Designing a minibinder against a bacterial TM2 domain-containing protein

The target is a bacterial TM2 domain-containing protein.

Target sequence: MDSNLLLSTYGKYFPEERFADVKTILESMSEDKQAALAMAGFKDPTITLIISLLGGGLGIDRFYIGDTGLGVAKLLTCGGLGIWSIIDWFLIMGAVREKNFQKLLALA

Starting binder: GPEREAAKFFVRLLRFHHEIELLVDRALAEYLEESGEMPLFAAAVRRNIEMGERALALVKRAERELQ

Co-folded model of the target and the binder:
């Protein structure tokens, strides 16, 4: 399968600075691992941002992407009295893209 | 000065955050309490509503004092 087609399909889920690594990983994957890629369930950064805007004070955005410790900390501090919640509006899309990249590494 | 204008902007942003979060949290707390699901999380949401109400009051006071 063309790795450039795969990258254009899945590129939004990964950090731009890691695209060379993503391309290399996709080029090295066997056919059965490529099928597993379609089923991996990478999380959409835009949906994650919406969650952060609405539920960030409860840490739901961090729980959603699997950052359970940070989610608990946000819940217990009321999103750092809102300050951490606002900061995470700007950080959460990068965080979920990094989580997706770590998931890709685990599949390869 | 520019510091005062930055403070006004941040306080308004913080007020907006707390107003939206309280609406969402209250709706979530009602849902969780009616369903009986996740009672420990529902209690944490109620605690955060109380903290958010106090934070909103302080933010509104700060906004008035910056005018």

The structures and binding effects here are model predictions, so experiments might show something different.

Problem: The first trial changes the binder's Phe10 to Trp in helix 1 and Ala44 to Glu in helix 2. Phe10 grazes target Ile83, and Ala44 rests on target Leu75. How does this compare with the starting design, our incumbent?

Solution: It is predicted to bind far worse, with no reliable placement on the target. A charge beside a leucine may be costly, but the larger ring could also be responsible.

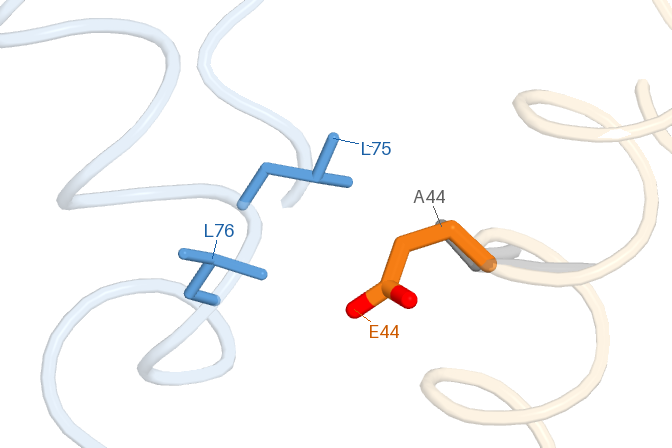
Ala44 to Glu near target Leu75 and Leu76, with the old side chain gray, the new one orange and target residues blue. Here and below, any dashes link polar atoms that lie close in one sampled model; only those that persist from model to model count as bonds in the text.

Problem: In helix 1, binder Glu21 lies against target Gly55 and Gly57, hydrogen bonding to the latter's backbone. In helix 2, Asn48 touches target Leu58 and Cys78 and bonds to the Leu75 backbone. What follows from Glu21 to His with Asn48 to Tyr?

Solution: The pair is computed to be highly unfavorable, and no dependable complex emerges. Tyrosine may not fit where a small amide meets the backbone, though this trial cannot separate the changes.

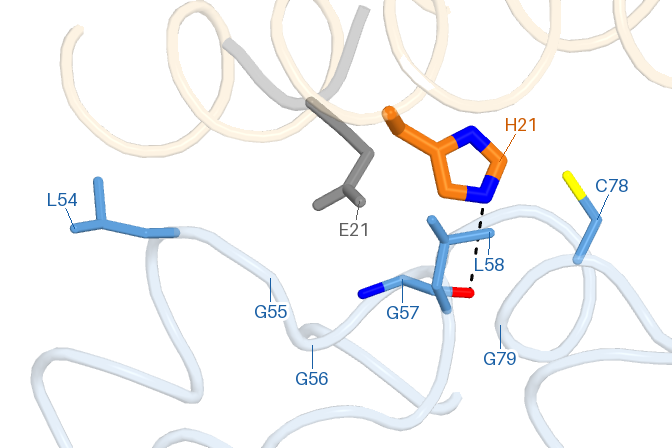
Glu21 to His near target Gly55, Gly57, Leu58 and Cys78.

Problem: What about binder Asn48 to Ser alone, replacing the amide that meets target Leu58, Leu75 and Cys78?

Solution: This is expected to reduce affinity greatly, and the binding arrangement becomes uncertain. Serine can form hydrogen bonds, but is probably too short to reach the backbone and fill the same space.

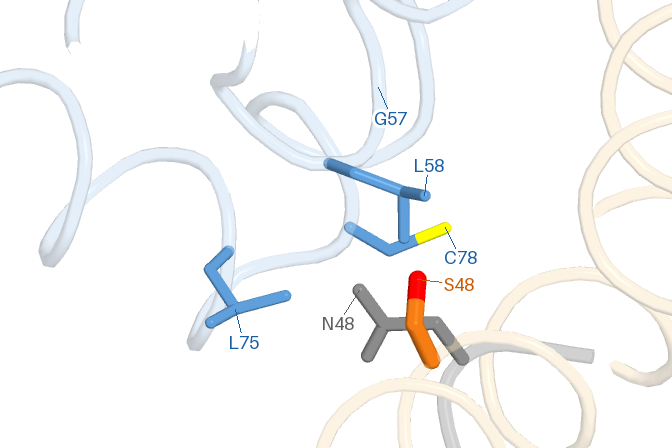
Asn48 to Ser near target Leu58, Leu75 and Cys78.

Problem: Binder Glu21 contacts target Gly55 and Gly57, while Gly52 in helix 2 just brushes target Cys78. How does Glu21 to Asn with Gly52 to Leu fare?

Solution: The variant is expected to be a weaker binder. Asn21 keeps the Gly57 bond, and Leu52 presses on Cys78. Binder Phe16, His17 and Ile20 gain interactions with target Trp89, Ser85 and Leu54, respectively, but binder His18 loses its bond to the target's Leu81 backbone. The binder may be shifting into a poorer fit despite the added contacts.

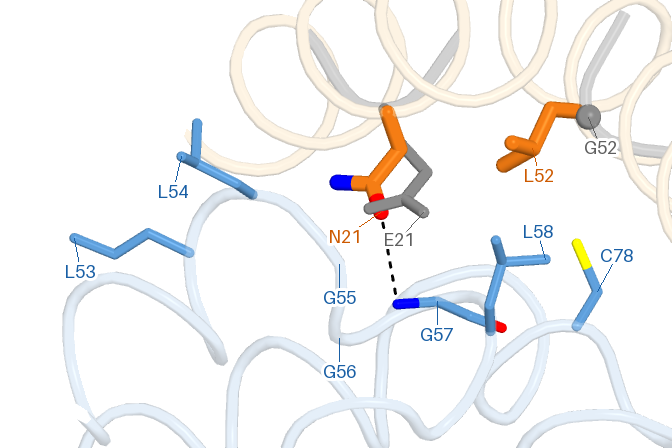
Glu21 to Asn and Gly52 to Leu near target Gly55, Gly57 and Cys78.

Problem: Binder Asp25 touches target Leu58, one helical turn from where Glu21 meets the target's glycines. What happens with Glu21 to Gly and Asp25 to Glu?

Solution: The design is predicted to bind worse. Glu25 still touches Leu58, but Gly21 makes no lasting contact, and binder Leu13 parts from target Trp89. Glycine may both leave a gap and loosen the helix, although its effect is not isolated.

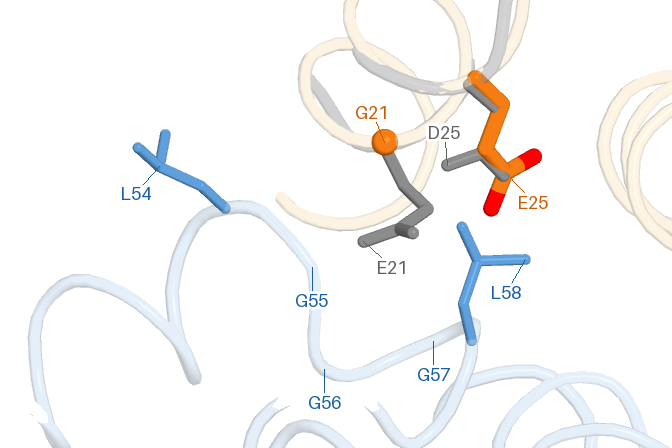
Glu21 to Gly and Asp25 to Glu near target Gly55, Gly57 and Leu58.

Problem: Leu13, in the binder's first helix, sits against target Ile86 and Trp89. What does Leu13 to Pro do?

Solution: It is computed to be very unfavorable, leaving no credible bound structure. Proline lacks the backbone hydrogen a helix needs, so it probably distorts the helix while removing hydrophobic contact.

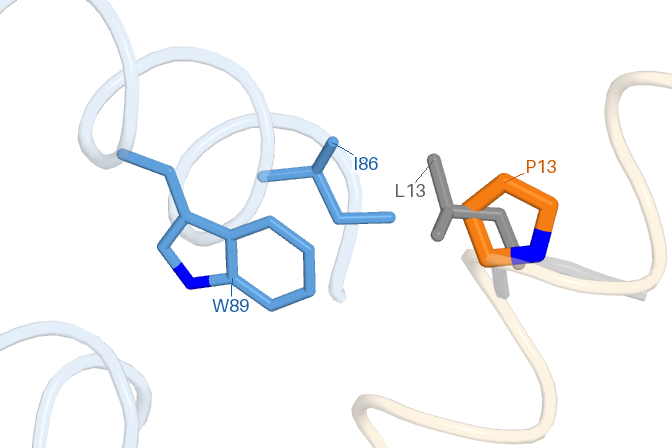
Leu13 to Pro near target Ile86 and Trp89.

Problem: In helix 2, binder Phe41 leans on target Leu75, and binder Arg47 hydrogen bonds to the target's Leu76 backbone. What do you expect from Phe41 to Val with Arg47 to Ala?

Solution: A much weaker binder is expected, and its position is unresolved. Both side chains shrink, plausibly leaving this part of the target poorly covered.

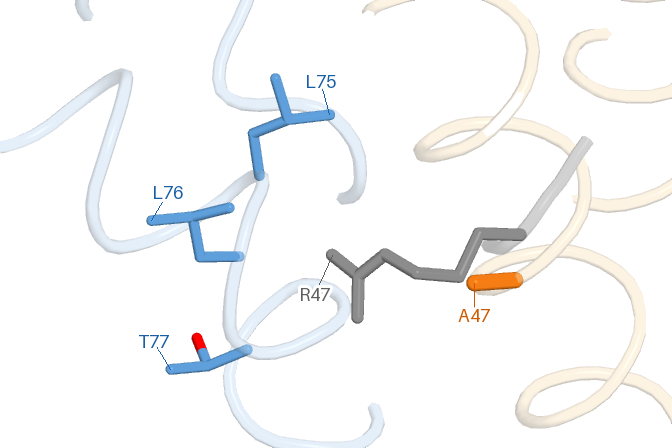
Arg47 to Ala near target Leu75, Leu76 and Thr77.

Problem: Suppose the only change is binder Arg47 to Lys, at the residue bonded to target Leu76. What then?

Solution: Predicted affinity is about the same, and the incumbent stays. Lys47 has no persistent target contact, which suggests that arginine's hydrogen bond is dispensable.

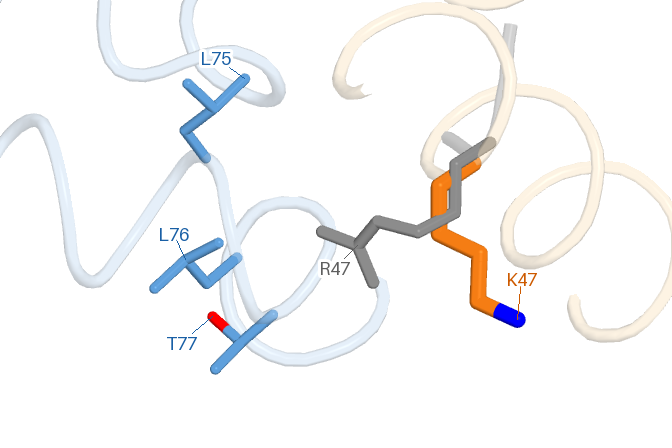
Arg47 to Lys near target Leu75, Leu76 and Thr77.

Problem: Binder His17, in helix 1, nestles among target Gly82, Ser85, Ile86 and Trp89, while binder Phe41 meets target Leu75. How does His17 to Trp with Phe41 to Leu turn out?

Solution: It is predicted to bind much worse, without a trustworthy complex. Tryptophan may overfill the histidine's niche, though losing the ring at 41 could matter too.

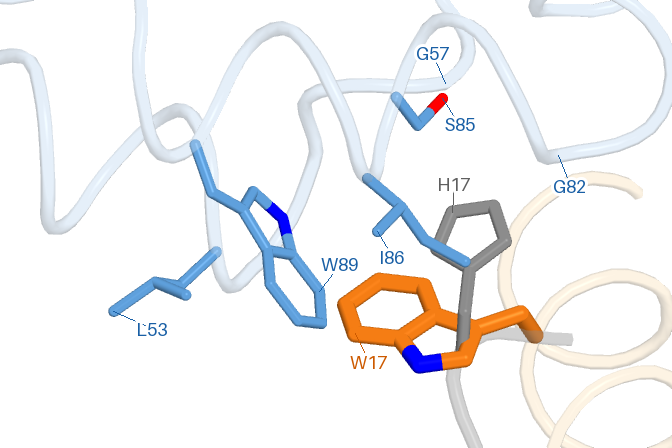
His17 to Trp near target Gly82, Ser85, Ile86 and Trp89.

Problem: Return to binder Arg47 and its bond to target Leu76. What is the effect of Arg47 to Leu?

Solution: The change is expected to reduce affinity. Leu47 holds no steady contact, and binder Glu21 slips off target Gly55. Since lysine also loses the bond without penalty, this position may prefer a positive or simply polar side chain.

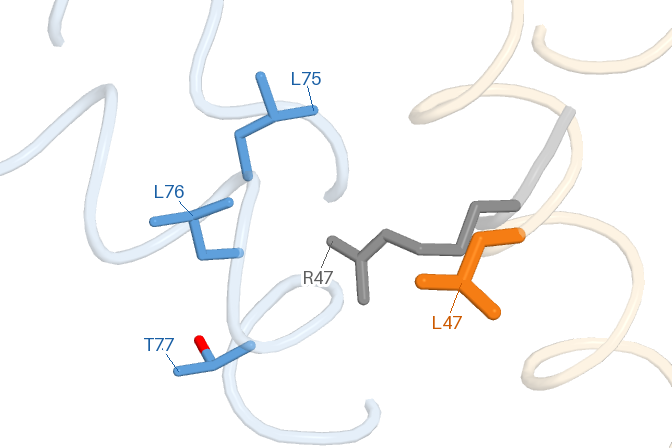
Arg47 to Leu near target Leu75, Leu76 and Thr77.

Problem: Binder Leu14 in helix 1 covers target Gly82 and Ile86, and Val45 in helix 2 touches target Leu58. What comes of Leu14 to Thr with Val45 to Ile?

Solution: Together they are computed to be strongly unfavorable, and no convincing placement is found. Threonine may cover the nonpolar patch poorly, or isoleucine may crowd Leu58.

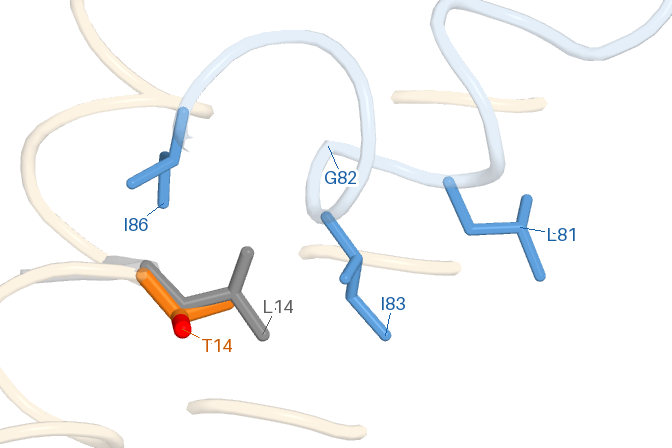
Leu14 to Thr, laid onto the earlier design's pose, near target Gly82 and Ile86.

Problem: Neither binder Leu23 in helix 1 nor Glu50 in helix 2 has steady contact with the target. What happens with Leu23 to Val and Glu50 to Ser?

Solution: This design is predicted to bind better and becomes the incumbent, carrying both changes forward. Neither new residue engages the target, but binder Phe16 now meets target Trp89. The effect may be indirect, and the contacts do not reveal which change causes it.

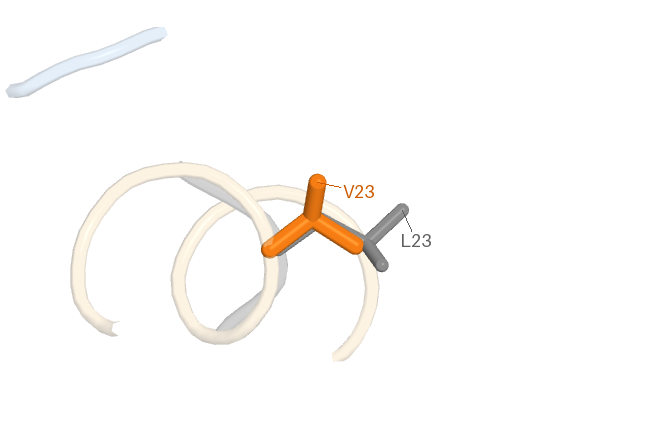
Leu23 to Val, with no target residue close enough to draw.

Problem: On this incumbent, binder Leu14 contacts target Gly82 and Ile86, and binder Ala44 contacts target Leu75. How about Leu14 to Ser with Ala44 to Met?

Solution: The pair is expected to reduce affinity sharply. Ser14 only skims Ile86, and Met44 lies on target Leu76 instead. Binder His17, His18 and Glu21 lose interactions with target Ser85, Leu81 and Gly55, respectively. Less bulk on one helix and more on the other may tilt the binder.

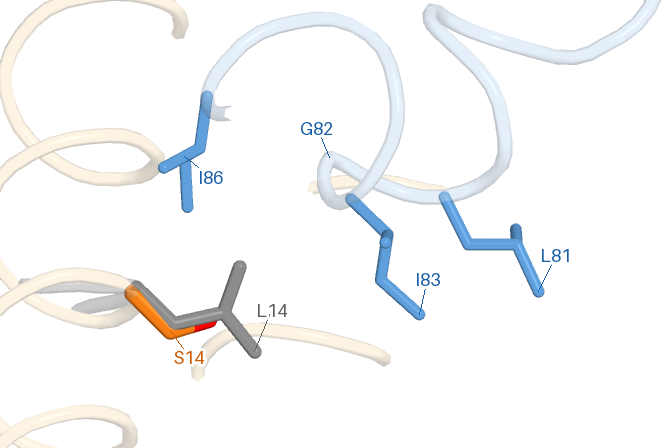
Leu14 to Ser near target Leu81, Gly82 and Ile86.

Problem: Binder His18, in helix 1, bonds to the backbone of target Leu81, while binder Asn48 meets target Leu58, Leu75 and Cys78. Where does His18 to Leu with Asn48 to Ser lead?

Solution: The result is expected to be a far weaker binder, with no settled orientation. Ser48 was already damaging alone in the starting design, so we learn little about Leu18.

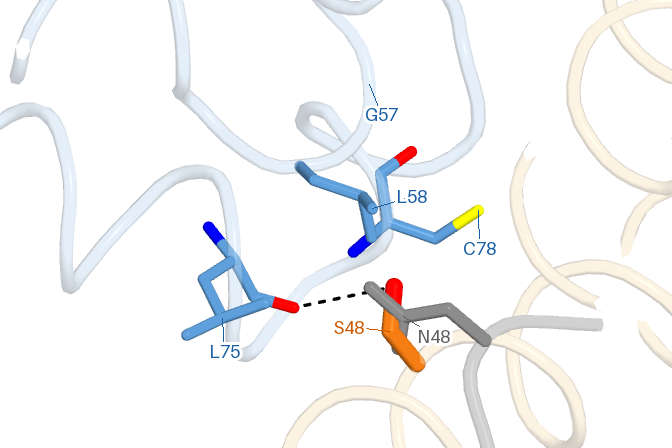
Asn48 to Ser near target Gly57, Leu58, Leu75 and Cys78.

Problem: Binder Glu21 still lies along target Gly55 and Gly57. What does Glu21 to Trp do by itself?

Solution: It is computed to be severely unfavorable, and the bound geometry is unclear. Glycines let a side chain approach the target backbone closely, but there is probably too little room for a rigid double ring.

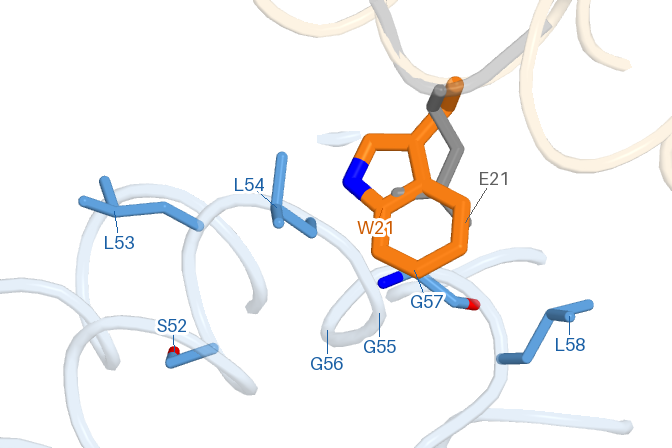
Glu21 to Trp near the target stretch from Ser52 to Leu58.

Problem: Binder Arg47 and Asn48 bond to the backbones of target Leu76 and Leu75, respectively. What about Arg47 to Phe with Asn48 to Ser?

Solution: The variant is predicted to bind far worse and cannot be placed reliably. Serine could account for this alone, although a nonpolar residue at 47 may add to the cost.

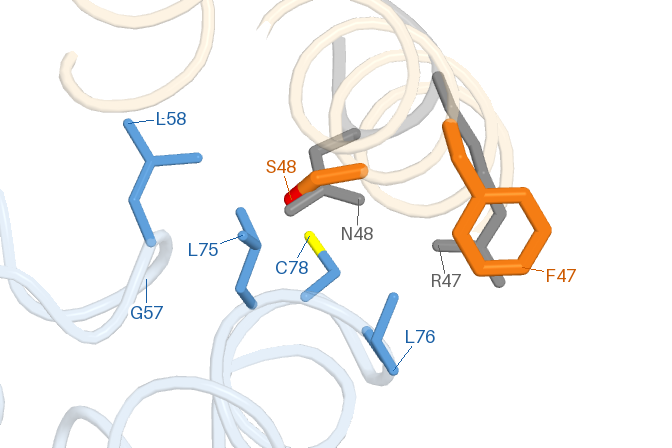
Asn48 to Ser and Arg47 to Phe near target Leu58, Leu75, Leu76 and Cys78.

Problem: Binder Glu21 faces target Gly55 and Gly57, and binder Asp25 faces target Leu58. What if both become neutral, through Glu21 to Gln and Asp25 to Leu?

Solution: This is expected to reduce affinity greatly, with no well-defined complex to explain why. Leucine may be too bulky at 25, or glutamine's amide may suit the target backbone poorly.

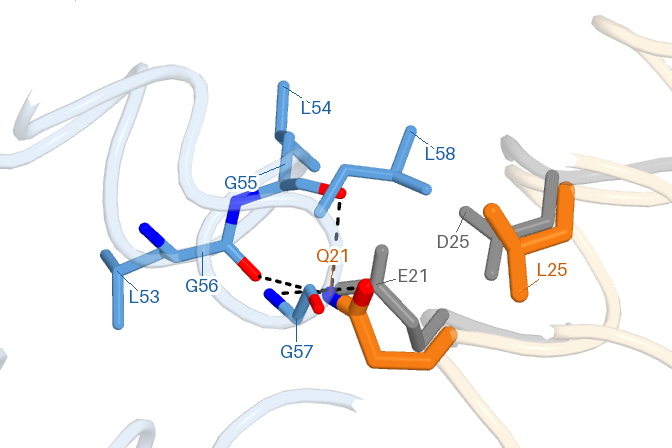
Glu21 to Gln and Asp25 to Leu near target Gly55, Gly57 and Leu58.

Problem: Now take binder Asp25 to Ala alone, at the same contact with target Leu58. How does it compare?

Solution: It is expected to enhance affinity, and Ala25 joins the incumbent. Alanine keeps the Leu58 contact, and binder His18 now rests on target Leu81. Binder Glu21 no longer packs against target Gly57, but adds hydrogen bonds to the Gly55 and Gly56 backbones. A small, helix-favoring methyl group probably suits the leucine better than a carboxylate does.

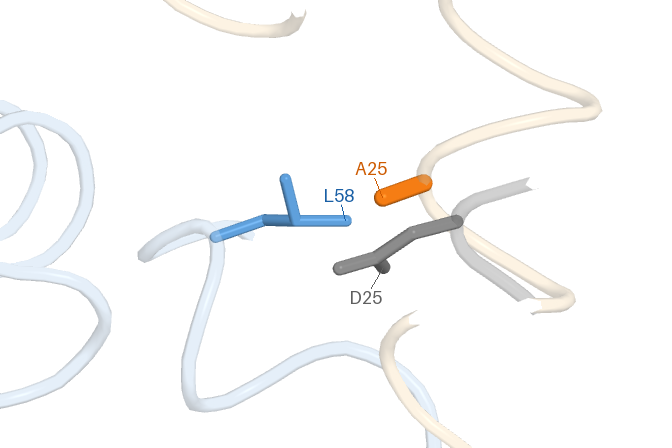
Asp25 to Ala beside target Leu58.

Problem: Binder Glu3, early in helix 1, has no regular target contact, while Glu21 now bonds to target Gly55, Gly56 and Gly57. What results from Glu3 to Tyr with Glu21 to His?

Solution: The pair is computed to be favorable, and both changes are kept. Tyr3 stays out of steady contact, while His21 fits against target Gly57, Leu58 and Cys78. The glutamate's bonds disappear, as does binder Arg47's bond to target Leu76. A compact ring may fill this site without burying a charge, though Tyr3 could contribute. His21's earlier poor showing may therefore reflect its partner Tyr48 or the different background.

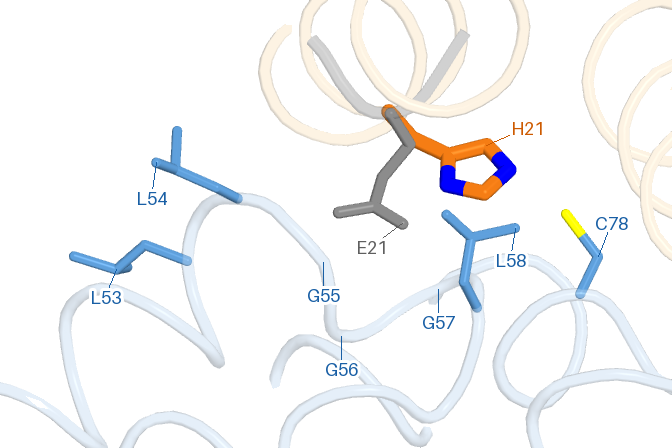
Glu21 to His near target Gly57, Leu58 and Cys78.

This incumbent is the best design overall and is predicted to bind far better than the start, with a confidently modelled interface. It carries Glu3 to Tyr, Glu21 to His, Leu23 to Val, Asp25 to Ala and Glu50 to Ser.

Final sequence: GPYREAAKFFVRLLRFHHEIHLVVARALAEYLEESGEMPLFAAAVRRNISMGERALALVKRAERELQ

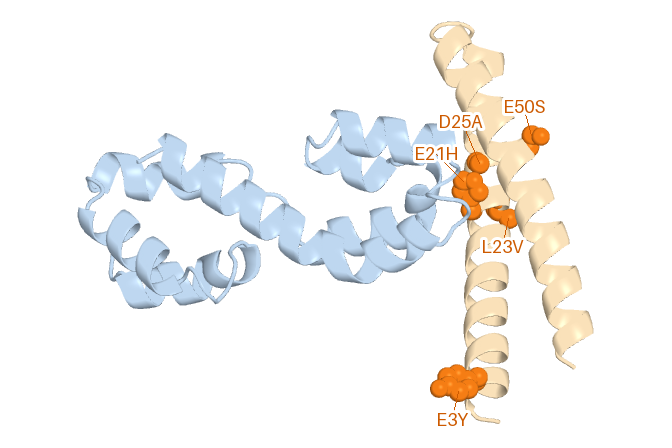
The final complex, with the target pale blue, the binder pale orange and side chains that differ from the start as orange spheres.

What, then, does this target want? The predictions favor a largely nonpolar face with a few polar groups reaching the target's backbone. On binder helix 1, hydrophobic Leu13, Leu14 and Phe16 and the modest ring of His17 cover the target's Gly82, Ile86 and Trp89 patch, while His18 bonds to target Leu81. Binder Ile20 and Val24 cover target Leu54, and compact His21 and small Ala25 meet target Leu58.

On helix 2, the predictions favor keeping Asn48, whose amide bonds to the target's Gly57 and Leu75 backbones. Around it, nonpolar binder residues Phe41, Ala44, Val45 and Met51 cover target Leu58, Leu75, Thr77 and Cys78, and either arginine or lysine serves at binder position 47.

Single changes argue against proline at 13, tryptophan at 21, leucine at 47 and serine at 48. Paired changes suggest, less firmly, avoiding small polar residues at 14, smaller side chains at 41 and extra bulk at 17 or 44.